# Mutations in a minibinder against a PD(D/E)XK endonuclease domain-containing protein

The target is a PD(D/E)XK endonuclease domain-containing protein from Betaproteobacteria.

Target sequence: MSSVLKKYKKISYQKLSASMKESYNFQKASAVLADYGFVTNLLPYDWMGADFLAQHLDGDWLKIQLKGRITIDPKYENKEIFIMFEDKKTNCWYLYPHDKLVDYCRKNHPTKAFSAKGFSRGVGTAWIVKWLEAYKIISV

Starting binder sequence: MSERFRRLRELVKELIEEYRKLPESERRRHTEEVIKLAERFLRSGSRRYLAFAQVLGEMLLEEAENPRVKSIARKVIKVAKEIREERRRERRQ

Here is the predicted structure of the unmutated complex.
């Protein structure tokens, strides 16, 4: 352990305030994206559902909403939003185009409930696990 | 600097100017914060800030009521998307 950090107890995430959890998650997501050539910037307010921008060294960019779980929300539809989250059970990060999941659900789970109401759930259902595999961020 | 980048810079400058002509009741603090981000694009000329020009355009197209501001916002979005798509094609080659 660093001698500088000996003064500071390692935190418990669950004990952080909501604001501190948001900052913590953004910092962790940014570190993951940095390995792939992205620089991140928080937006000054929740614009069109995006939390932050990830700008690639090649000049491209992604509008990202940081979530705690796999999520569909109608307010993100047709806005080129990417969902990023960490599965806390596996510590695996995922980054997927919101509308691709919407399209998949409409095709393979054809109930209005998915598209009309959205959903948020943990990574445990077999079809979700299978679908997310293509969007898993490889750890470095 | 490419001709599309020069045009985008001019459009973003015009958009900011027209926005700032609006009455105070039609201007918002969070919009000025995004303008500061877009102005980094203007100063640096860097591809890194291209996204902020598009963000400003998209924000004002949705939130502004003034037709002149919305018209310029549409042009900003169009040119920014053209530059983005042009670079995507270059990367595929």
């Amino acid at each position: 352990m660093s001698s500088v950090l000996k003064k500071y107890k390692k935190i418990s995430y669950q004990k952080l305030s909501a604001s501190m959890k948001e900052s913590y998650n953004f910092q962790k997501a940014s570190a993951v994206l940095a390995d792939y050539g992205f620089v991140t910037n928080l937006l000054p307010y929740d614009w069109m559902g995006a939390d932050f921008l990830a700008q690639h060294l090649d000049g491209d960019w992604l509008k990202i909403q940081l979530k705690g779980r796999i999520t569909i929300d109608p307010k993100y539809e047709n806005k080129e939003i990417f969902i990023m989250f960490e599965d806390k059970k596996t510590n695996c990060w995922y980054l997927y185009p919101h509308d691709k999941l919407v399209d998949y659900c409409r095709k393979n789970h054809p109930t209005k409930a998915f598209s009309a109401k959205g959903f948020s759930r943990g990574v445990g259902t077999a079809w979700i696990v299978k679908w997310l595999e293509a969007y898993k961020i490889i750890s470095v | 600097m490419s001709e599309r980048f020069r045009r985008l810079r001019e459009l973003v400058k015009e958009l900011i100017e027209e926005y700032r002509k609006l009455p105070e009741s039609e201007r918002r603090r969070h919009t000025e914060e995004v303008i500061k981000l877009a102005e980094r694009f203007l100063r640096s000329g860097s591809r890194r800030y291209l996204a902020f020009a598009q963000v400003l355009g998209e924000m004002l197209l949705e939130e502004a009521e003034n037709p002149r501001v919305k018209s310029i916002a549409r042009k900003v979005i169009k040119v920014a998307k053209e530059i983005r798509e042009e670079r995507r094609r270059e990367r595929r080659q």

All structures and binding changes described here are computed predictions, not laboratory measurements.

## Arg48Lys, Ala51Met and Ala80Trp

In the starting binder, the first working design, loop residue Arg48 rests on target Val39. Ala51 (helix 3) lies against target Gln55 and Trp61, and Ala80 (helix 4) grazes that tryptophan. The predicted outcome of these mutations is a loss in binding. No reliable complex emerges, though the larger side chains at 51 and 80 may crowd target Trp61.

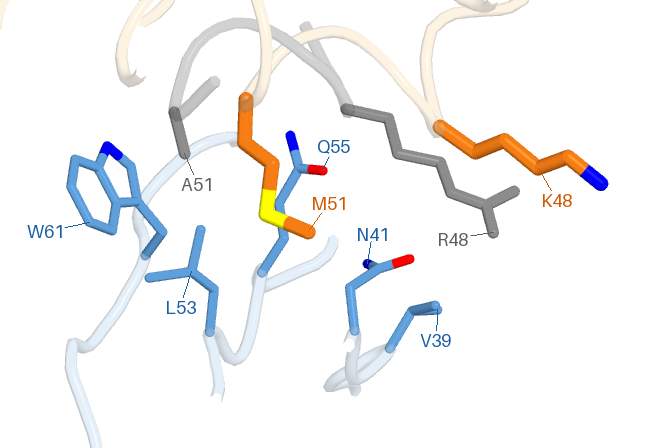
Ala51Met and Arg48Lys near target Val39, Gln55 and Trp61, with old side chains gray, new ones orange and target residues blue. The close-ups each come from a single predicted structure, whose polar contacts are dashed; the description keeps to bonds found in a majority of the models.

## Glu62Ser

Glu62, on binder helix 3, only brushes target Met48. Introduced into the working design, Glu62Ser produces no net change in predicted binding and is not kept. Serine just reaches target Trp47, which suggests a peripheral position.

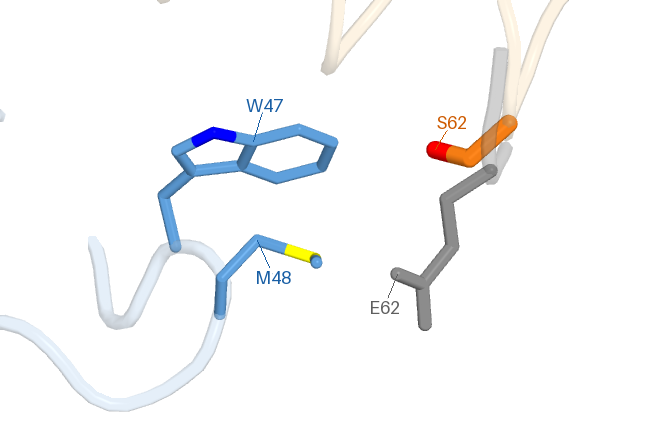
Glu62Ser beside target Trp47 and Met48.

## Glu33Ile and Glu58Leu

Binder Glu33 (helix 2) contacts target Pro44, while Glu58 (helix 3) lies against target Trp47 and forms a salt bridge with target Lys63. If both mutations are made, binding is likely to be poorer. The variant cannot be placed with confidence. Removing the charges may be costly, but the two effects cannot be separated.

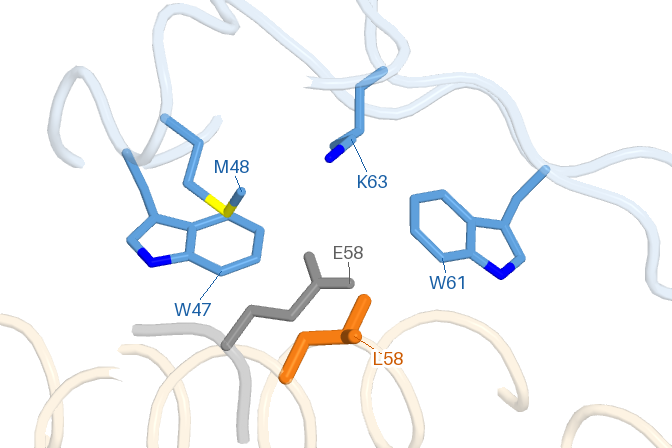
Glu58Leu near target Trp47, Trp61 and Lys63.

## Glu33Gln and Glu58Val

The same glutamates, facing target Pro44, Trp47 and Lys63, now become glutamine and valine. Relative to the working design, the computed outcome is again a loss, with no dependable structure. Keeping position 33 polar brings no rescue, hinting that a hydrophobic residue at 58 is the shared problem.

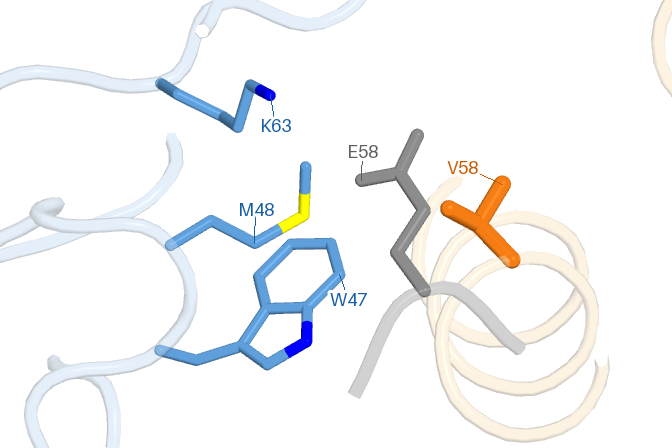
Glu58Val near target Trp47, Met48 and Lys63.

## Glu58Gln, Glu62Asp and Arg91Lys

Binder Glu58 pairs with target Lys63, Glu62 skims target Met48, and Arg91 (helix 4) touches target Asp58. Together, the mutations leave predicted binding about the same and are not adopted.

Gln58 stays against target Trp47 without the salt bridge, Asp62 grazes that ring, and Lys91 forms a salt bridge with target Asp58. A neutral polar residue thus seems tolerable at 58, although the new charge pair may mask a cost.

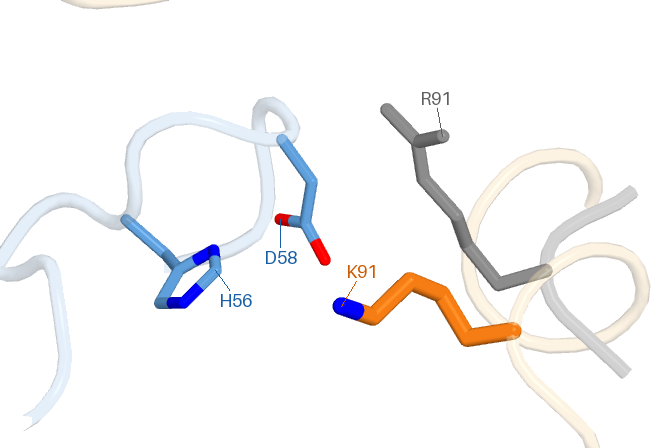
Arg91Lys beside target His56 and Asp58.

## Arg48Glu

Binder Arg48 lies against target Val39. If it becomes glutamate, binding is expected to be comparable, so the working design stands. Glu48 contacts target Leu57 instead, and the tolerated reversal suggests that charge matters little here.

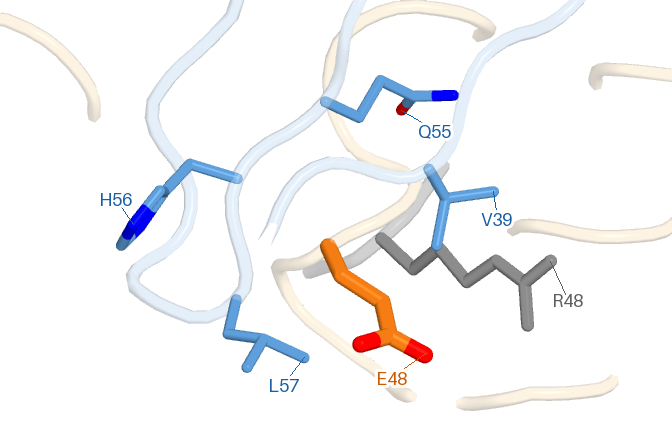
Arg48Glu near target Val39 and Leu57.

## Gln54Tyr

Gln54, on binder helix 3, sits against target Trp61. The predicted outcome for Gln54Tyr is a gain, and this variant becomes the working design.

Tyr54 contacts both Trp61 and Lys63 of the target and hydrogen-bonds to the lysine. Its ring plausibly offers the indole and the lysine's aliphatic chain a broader surface. Elsewhere, binder Lys81 gains a salt bridge to target Glu80, while binder Arg84 loses its polar links to target Asp60 and the Trp61 backbone.

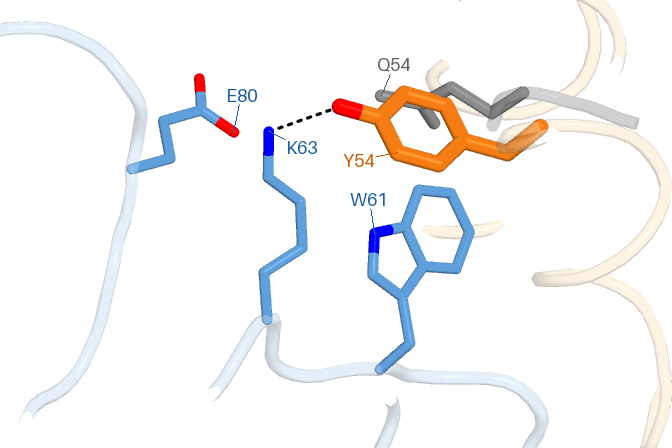
Gln54Tyr with target Trp61, Lys63 and Glu80.

## Arg47Lys and Arg84His

Binder loop residue Arg47 skims target Asp58 and Gly59. Arg84 (helix 4) lies across target Asp60 and Trp61 and pairs with target Glu80. Introduced into the working design, the mutations produce a large loss in predicted binding. No trustworthy complex results. Position 84 is the likelier cause, since histidine is shorter than arginine and mostly uncharged.

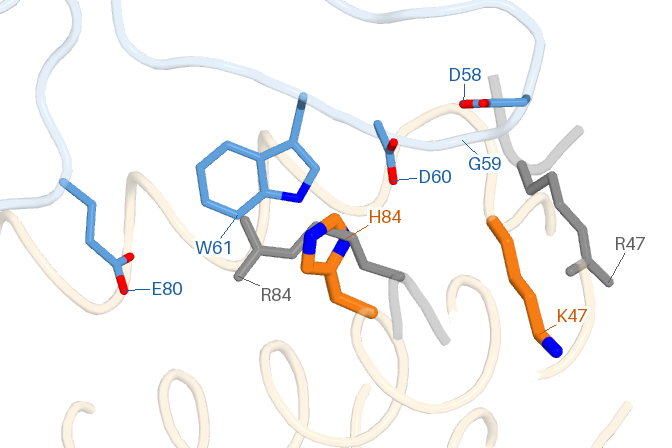
Arg84His and Arg47Lys near target Asp58, Asp60, Trp61 and Glu80.

## His30Tyr

His30, on binder helix 2, leans on target Tyr45. With His30Tyr, binding is likely to be comparable, and histidine is retained. Tyrosine makes the same contact, so either ring appears adequate.

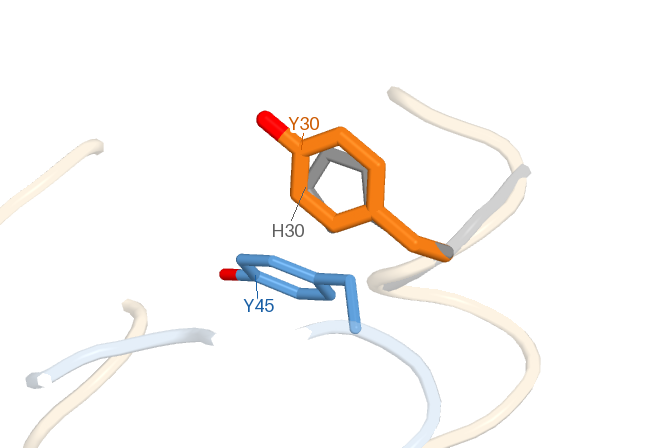
His30Tyr beside target Tyr45.

## Glu33Met, Leu50Pro and Arg84Ile

Binder Glu33 touches target Pro44, Leu50 (helix 3) touches target Trp61, and Arg84 spans target Asp60, Trp61 and Glu80. The computed outcome is a large loss, and the binding geometry is uncertain. Proline may distort the helix, and isoleucine cannot form a salt bridge; either could contribute.

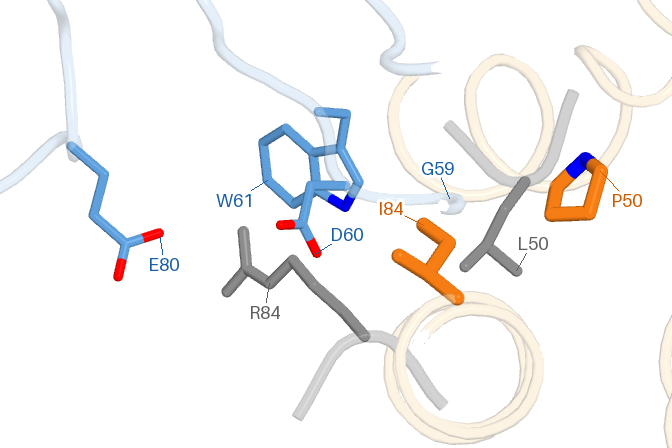
Arg84Ile and Leu50Pro near target Asp60, Trp61 and Glu80.

## Ala51Tyr

Binder Ala51 sits against Gln55 and Trp61 on the target's strands. On its own, Ala51Tyr lowers predicted binding.

The tyrosine also reaches target Leu53, but binder Val55 loses that contact, Glu33 leaves target Pro44, and Tyr54 loses its hydrogen bond. A bulky residue here seems to displace other parts of the interface.

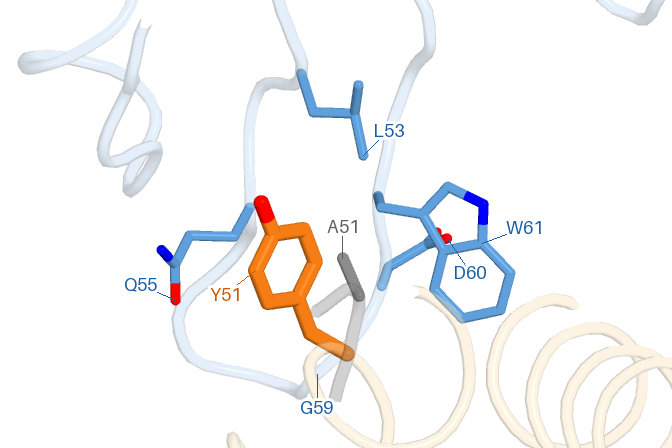
Ala51Tyr with target Leu53, Gln55 and Trp61.

## Arg84Lys

Binder Arg84 reaches across target Asp60 and Trp61 to Glu80. If lysine replaces it, binding is expected to be poorer.

Lys84 pairs with target Asp60 instead of Glu80 and hydrogen-bonds to the Trp61 backbone. Target Glu80 now lies near the like-charged binder Glu58, and binder Tyr54 loses its hydrogen bond. Positive charge alone appears insufficient, so arginine's reach and flat guanidinium group probably matter.

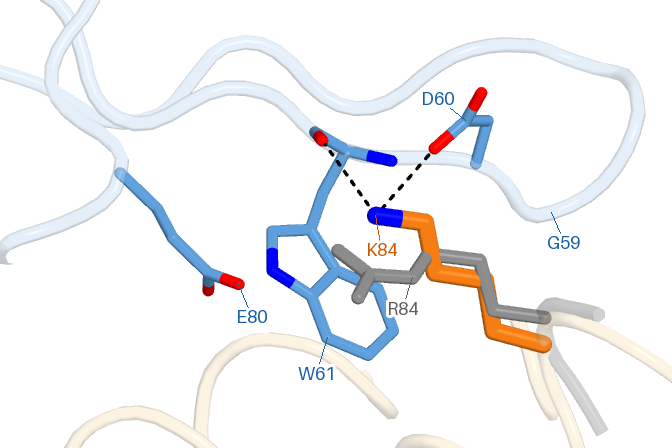
Arg84Lys with target Asp60, Trp61 and Glu80.

## Glu39Leu, Val55Leu and Arg87Ile

Binder Glu39 (helix 2) has no consistent target contact, and Val55 (helix 3) touches target Trp47 and Leu53. Arg87 (helix 4) forms a salt bridge with target Asp58 and hydrogen-bonds to its backbone. Against the working design, the predicted outcome is a gain, and all three mutations are carried forward.

Leu55 meets target Leu43 and Trp47, Ile87 rests on target Asp58 and Gly59, and Leu39 stays off the interface. Better nonpolar packing is a plausible reason, but no single mutation can be credited.

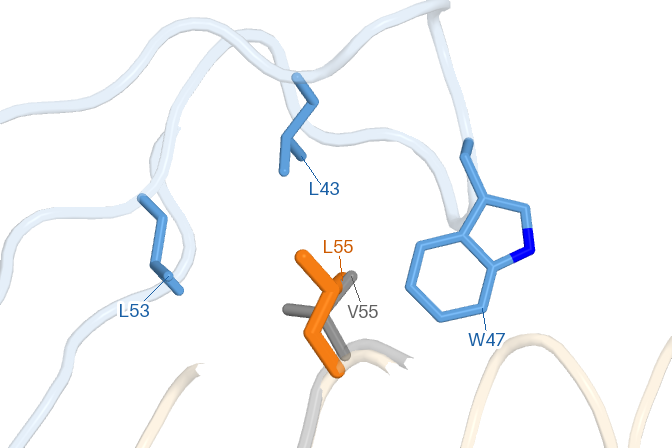
Val55Leu among target Leu43, Trp47 and Leu53.

## Ala80Ile

Binder Ala80 just reaches target Trp61. In the new working design, Ala80Ile produces no net change in modelled binding and is set aside. Ile80 meets the tryptophan more fully, but Leu50 loses it and Tyr54 leaves target Lys63, so the changes may cancel.

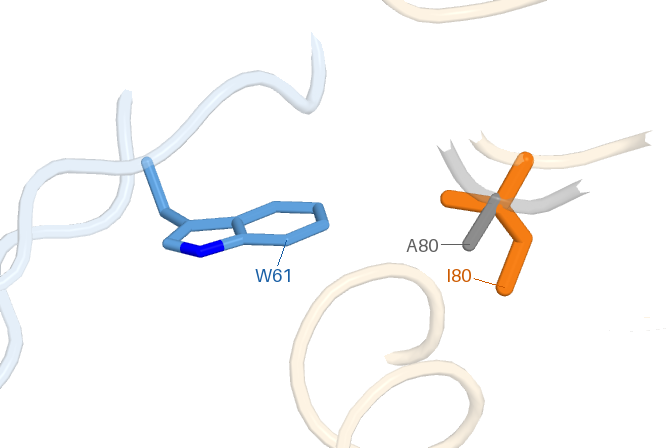
Ala80Ile beside target Trp61.

## Leu55Ile, Arg84Tyr and Arg88Asn

Binder Leu55 contacts target Leu43 and Trp47. On helix 4, Arg84 and Arg88 pair with target Glu80 and Asp60, respectively. If all three are mutated, binding is likely to be far poorer. The model finds no convincing arrangement. Removing positive charges opposite an acidic patch is a probable cause, though the branching of Ile55 could contribute.

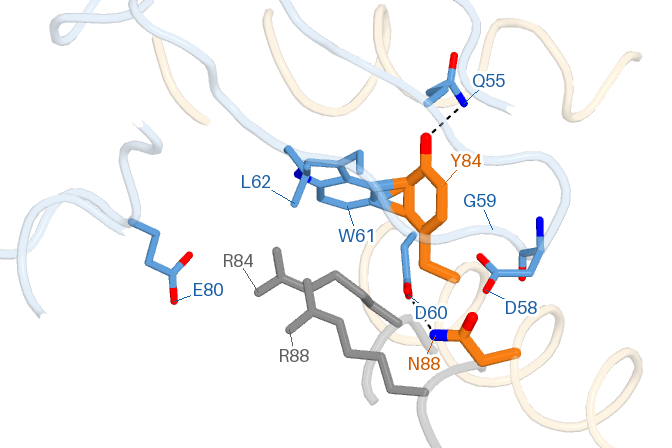
Arg84Tyr and Arg88Asn near target Asp60, Trp61 and Glu80.

## Phe52Met and Arg84Gln

Binder Phe52 (helix 3) covers target Asn41 and Gln55, while Arg84 pairs with target Glu80. The predicted outcome of replacing both is a large loss.

Met52 only grazes target Asn41, and Gln84 keeps target Trp61 but neither acidic neighbor. Binder Tyr54 also parts from target Lys63. Both the missing ring and the missing charge may be responsible.

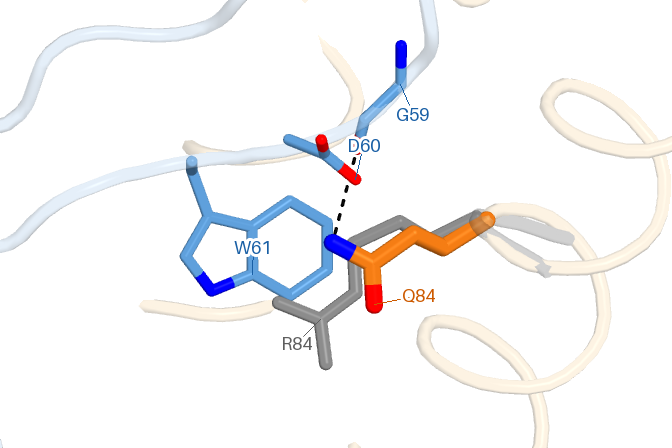
Arg84Gln near target Gly59, Asp60 and Trp61, with the old binder superimposed on the new pose.

## Arg48Val and Ala51Gly

Binder Arg48 now makes only glancing contacts, including target Val39 and Leu57, while Ala51 touches target Leu53, Gln55 and Trp61. Introduced together, the mutations produce a gain in predicted binding and join the working design.

Val48 settles against target Leu57, and binder Gly51 and Phe52 form backbone hydrogen bonds with target Gln55. Binder Glu58 gains a hydrogen bond to target Trp47, while Tyr54 loses its own to target Lys63. Removing the methyl group may let helix 3 approach more closely, although glycine is not tested alone.

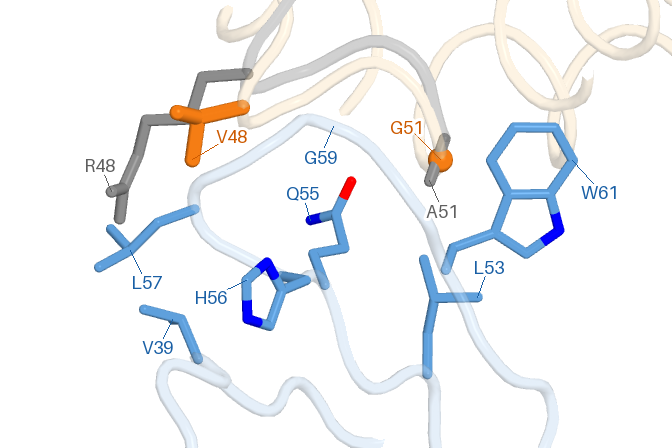
Ala51Gly and Arg48Val near target Leu53, Gln55, Leu57 and Trp61.

## Phe52Ile and Glu62Gln

Binder Phe52 now spans target Asn41, Leu53 and Gln55, and Glu62 rests on target Trp47. With these mutations, binding is expected to be poorer.

Ile52 retains only target Gln55, and Gln62 merely brushes target Trp47 and Met48. Binder Glu58 also loses its hydrogen bond and salt bridge. Since earlier changes at 62 are tolerated, the lost aromatic ring is the likelier cause.

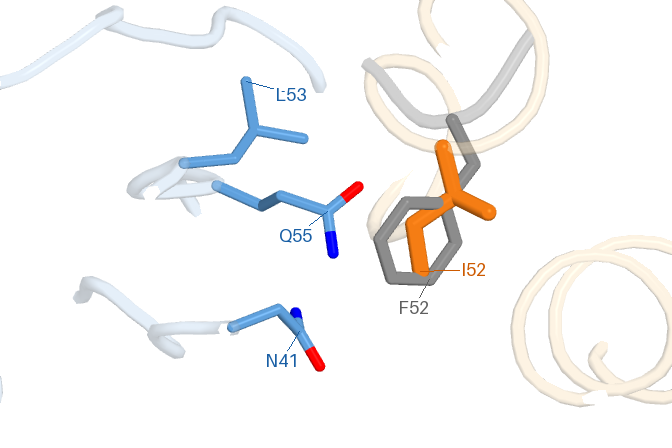
Phe52Ile with target Asn41, Leu53 and Gln55.

## Val48Ile, Tyr54Arg and Arg88His

Binder Val48 touches target Leu57, Tyr54 lies against target Trp61 and Lys63, and Arg88 pairs with target Asp60. Compared with the working design, the computed outcome is a large loss.

Ile48 keeps its contact, but Arg54 no longer meets target Lys63, perhaps through charge repulsion. His88 offers target Asp60 a hydrogen bond in place of a salt bridge, and contacts around target Trp47 thin out. The changes at 54 and 88 seem the more probable causes.

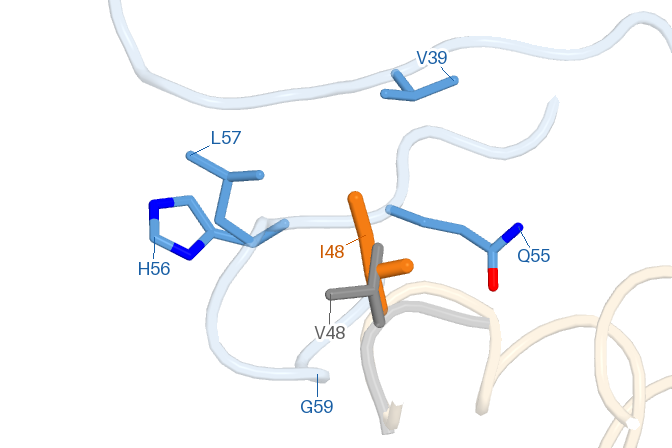
Val48Ile near target Val39, Gln55 and Leu57.

## The final design

The best design overall carries Glu39Leu, Arg48Val, Ala51Gly, Gln54Tyr, Val55Leu and Arg87Ile. It is predicted to bind far better than the starting binder, and its interface is modelled with confidence.

Final binder sequence: MSERFRRLRELVKELIEEYRKLPESERRRHTEEVIKLALRFLRSGSRVYLGFAYLLGEMLLEEAENPRVKSIARKVIKVAKEIREEIRRERRQ

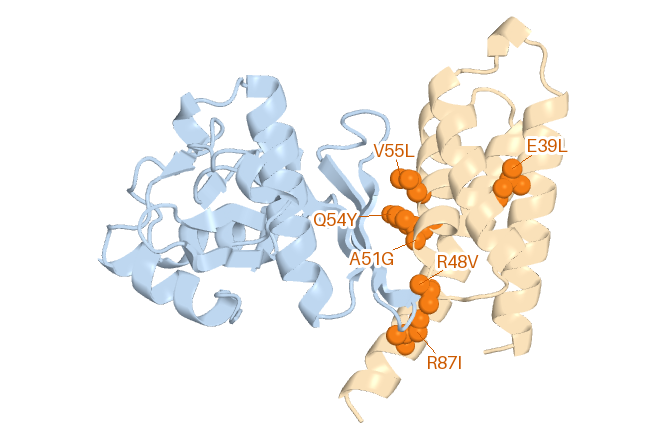
The final complex, with the target pale blue, the binder pale orange and side chains that differ from the start as orange spheres.

## What the predictions favor

The predictions favor a binder whose helix 3 fits closely against the target's strands and Trp47. That means an aromatic ring at 52 over target Asn41, Leu53 and Gln55, and tyrosine at 54 against target Trp61 and Lys63. Combined mutations also support a very small residue at 51, leucine at 55 beside target Leu43 and Trp47, a polar residue such as glutamate at 58, and compact nonpolar residues at 48 and 87 along the target's Leu57–Gly59 turn.

On helix 4, they favor arginines facing the target's acidic Glu80 and Asp60. The evidence is firmest at binder position 84, where even lysine falls short, and less direct at 88. Positions 30 and 62 appear more permissive.

The predictions argue against bulk at 51 and any tested replacement of Arg84. With less certainty, they also disfavor proline at 50, aliphatic residues at 52 or 58, and a positive charge at 54.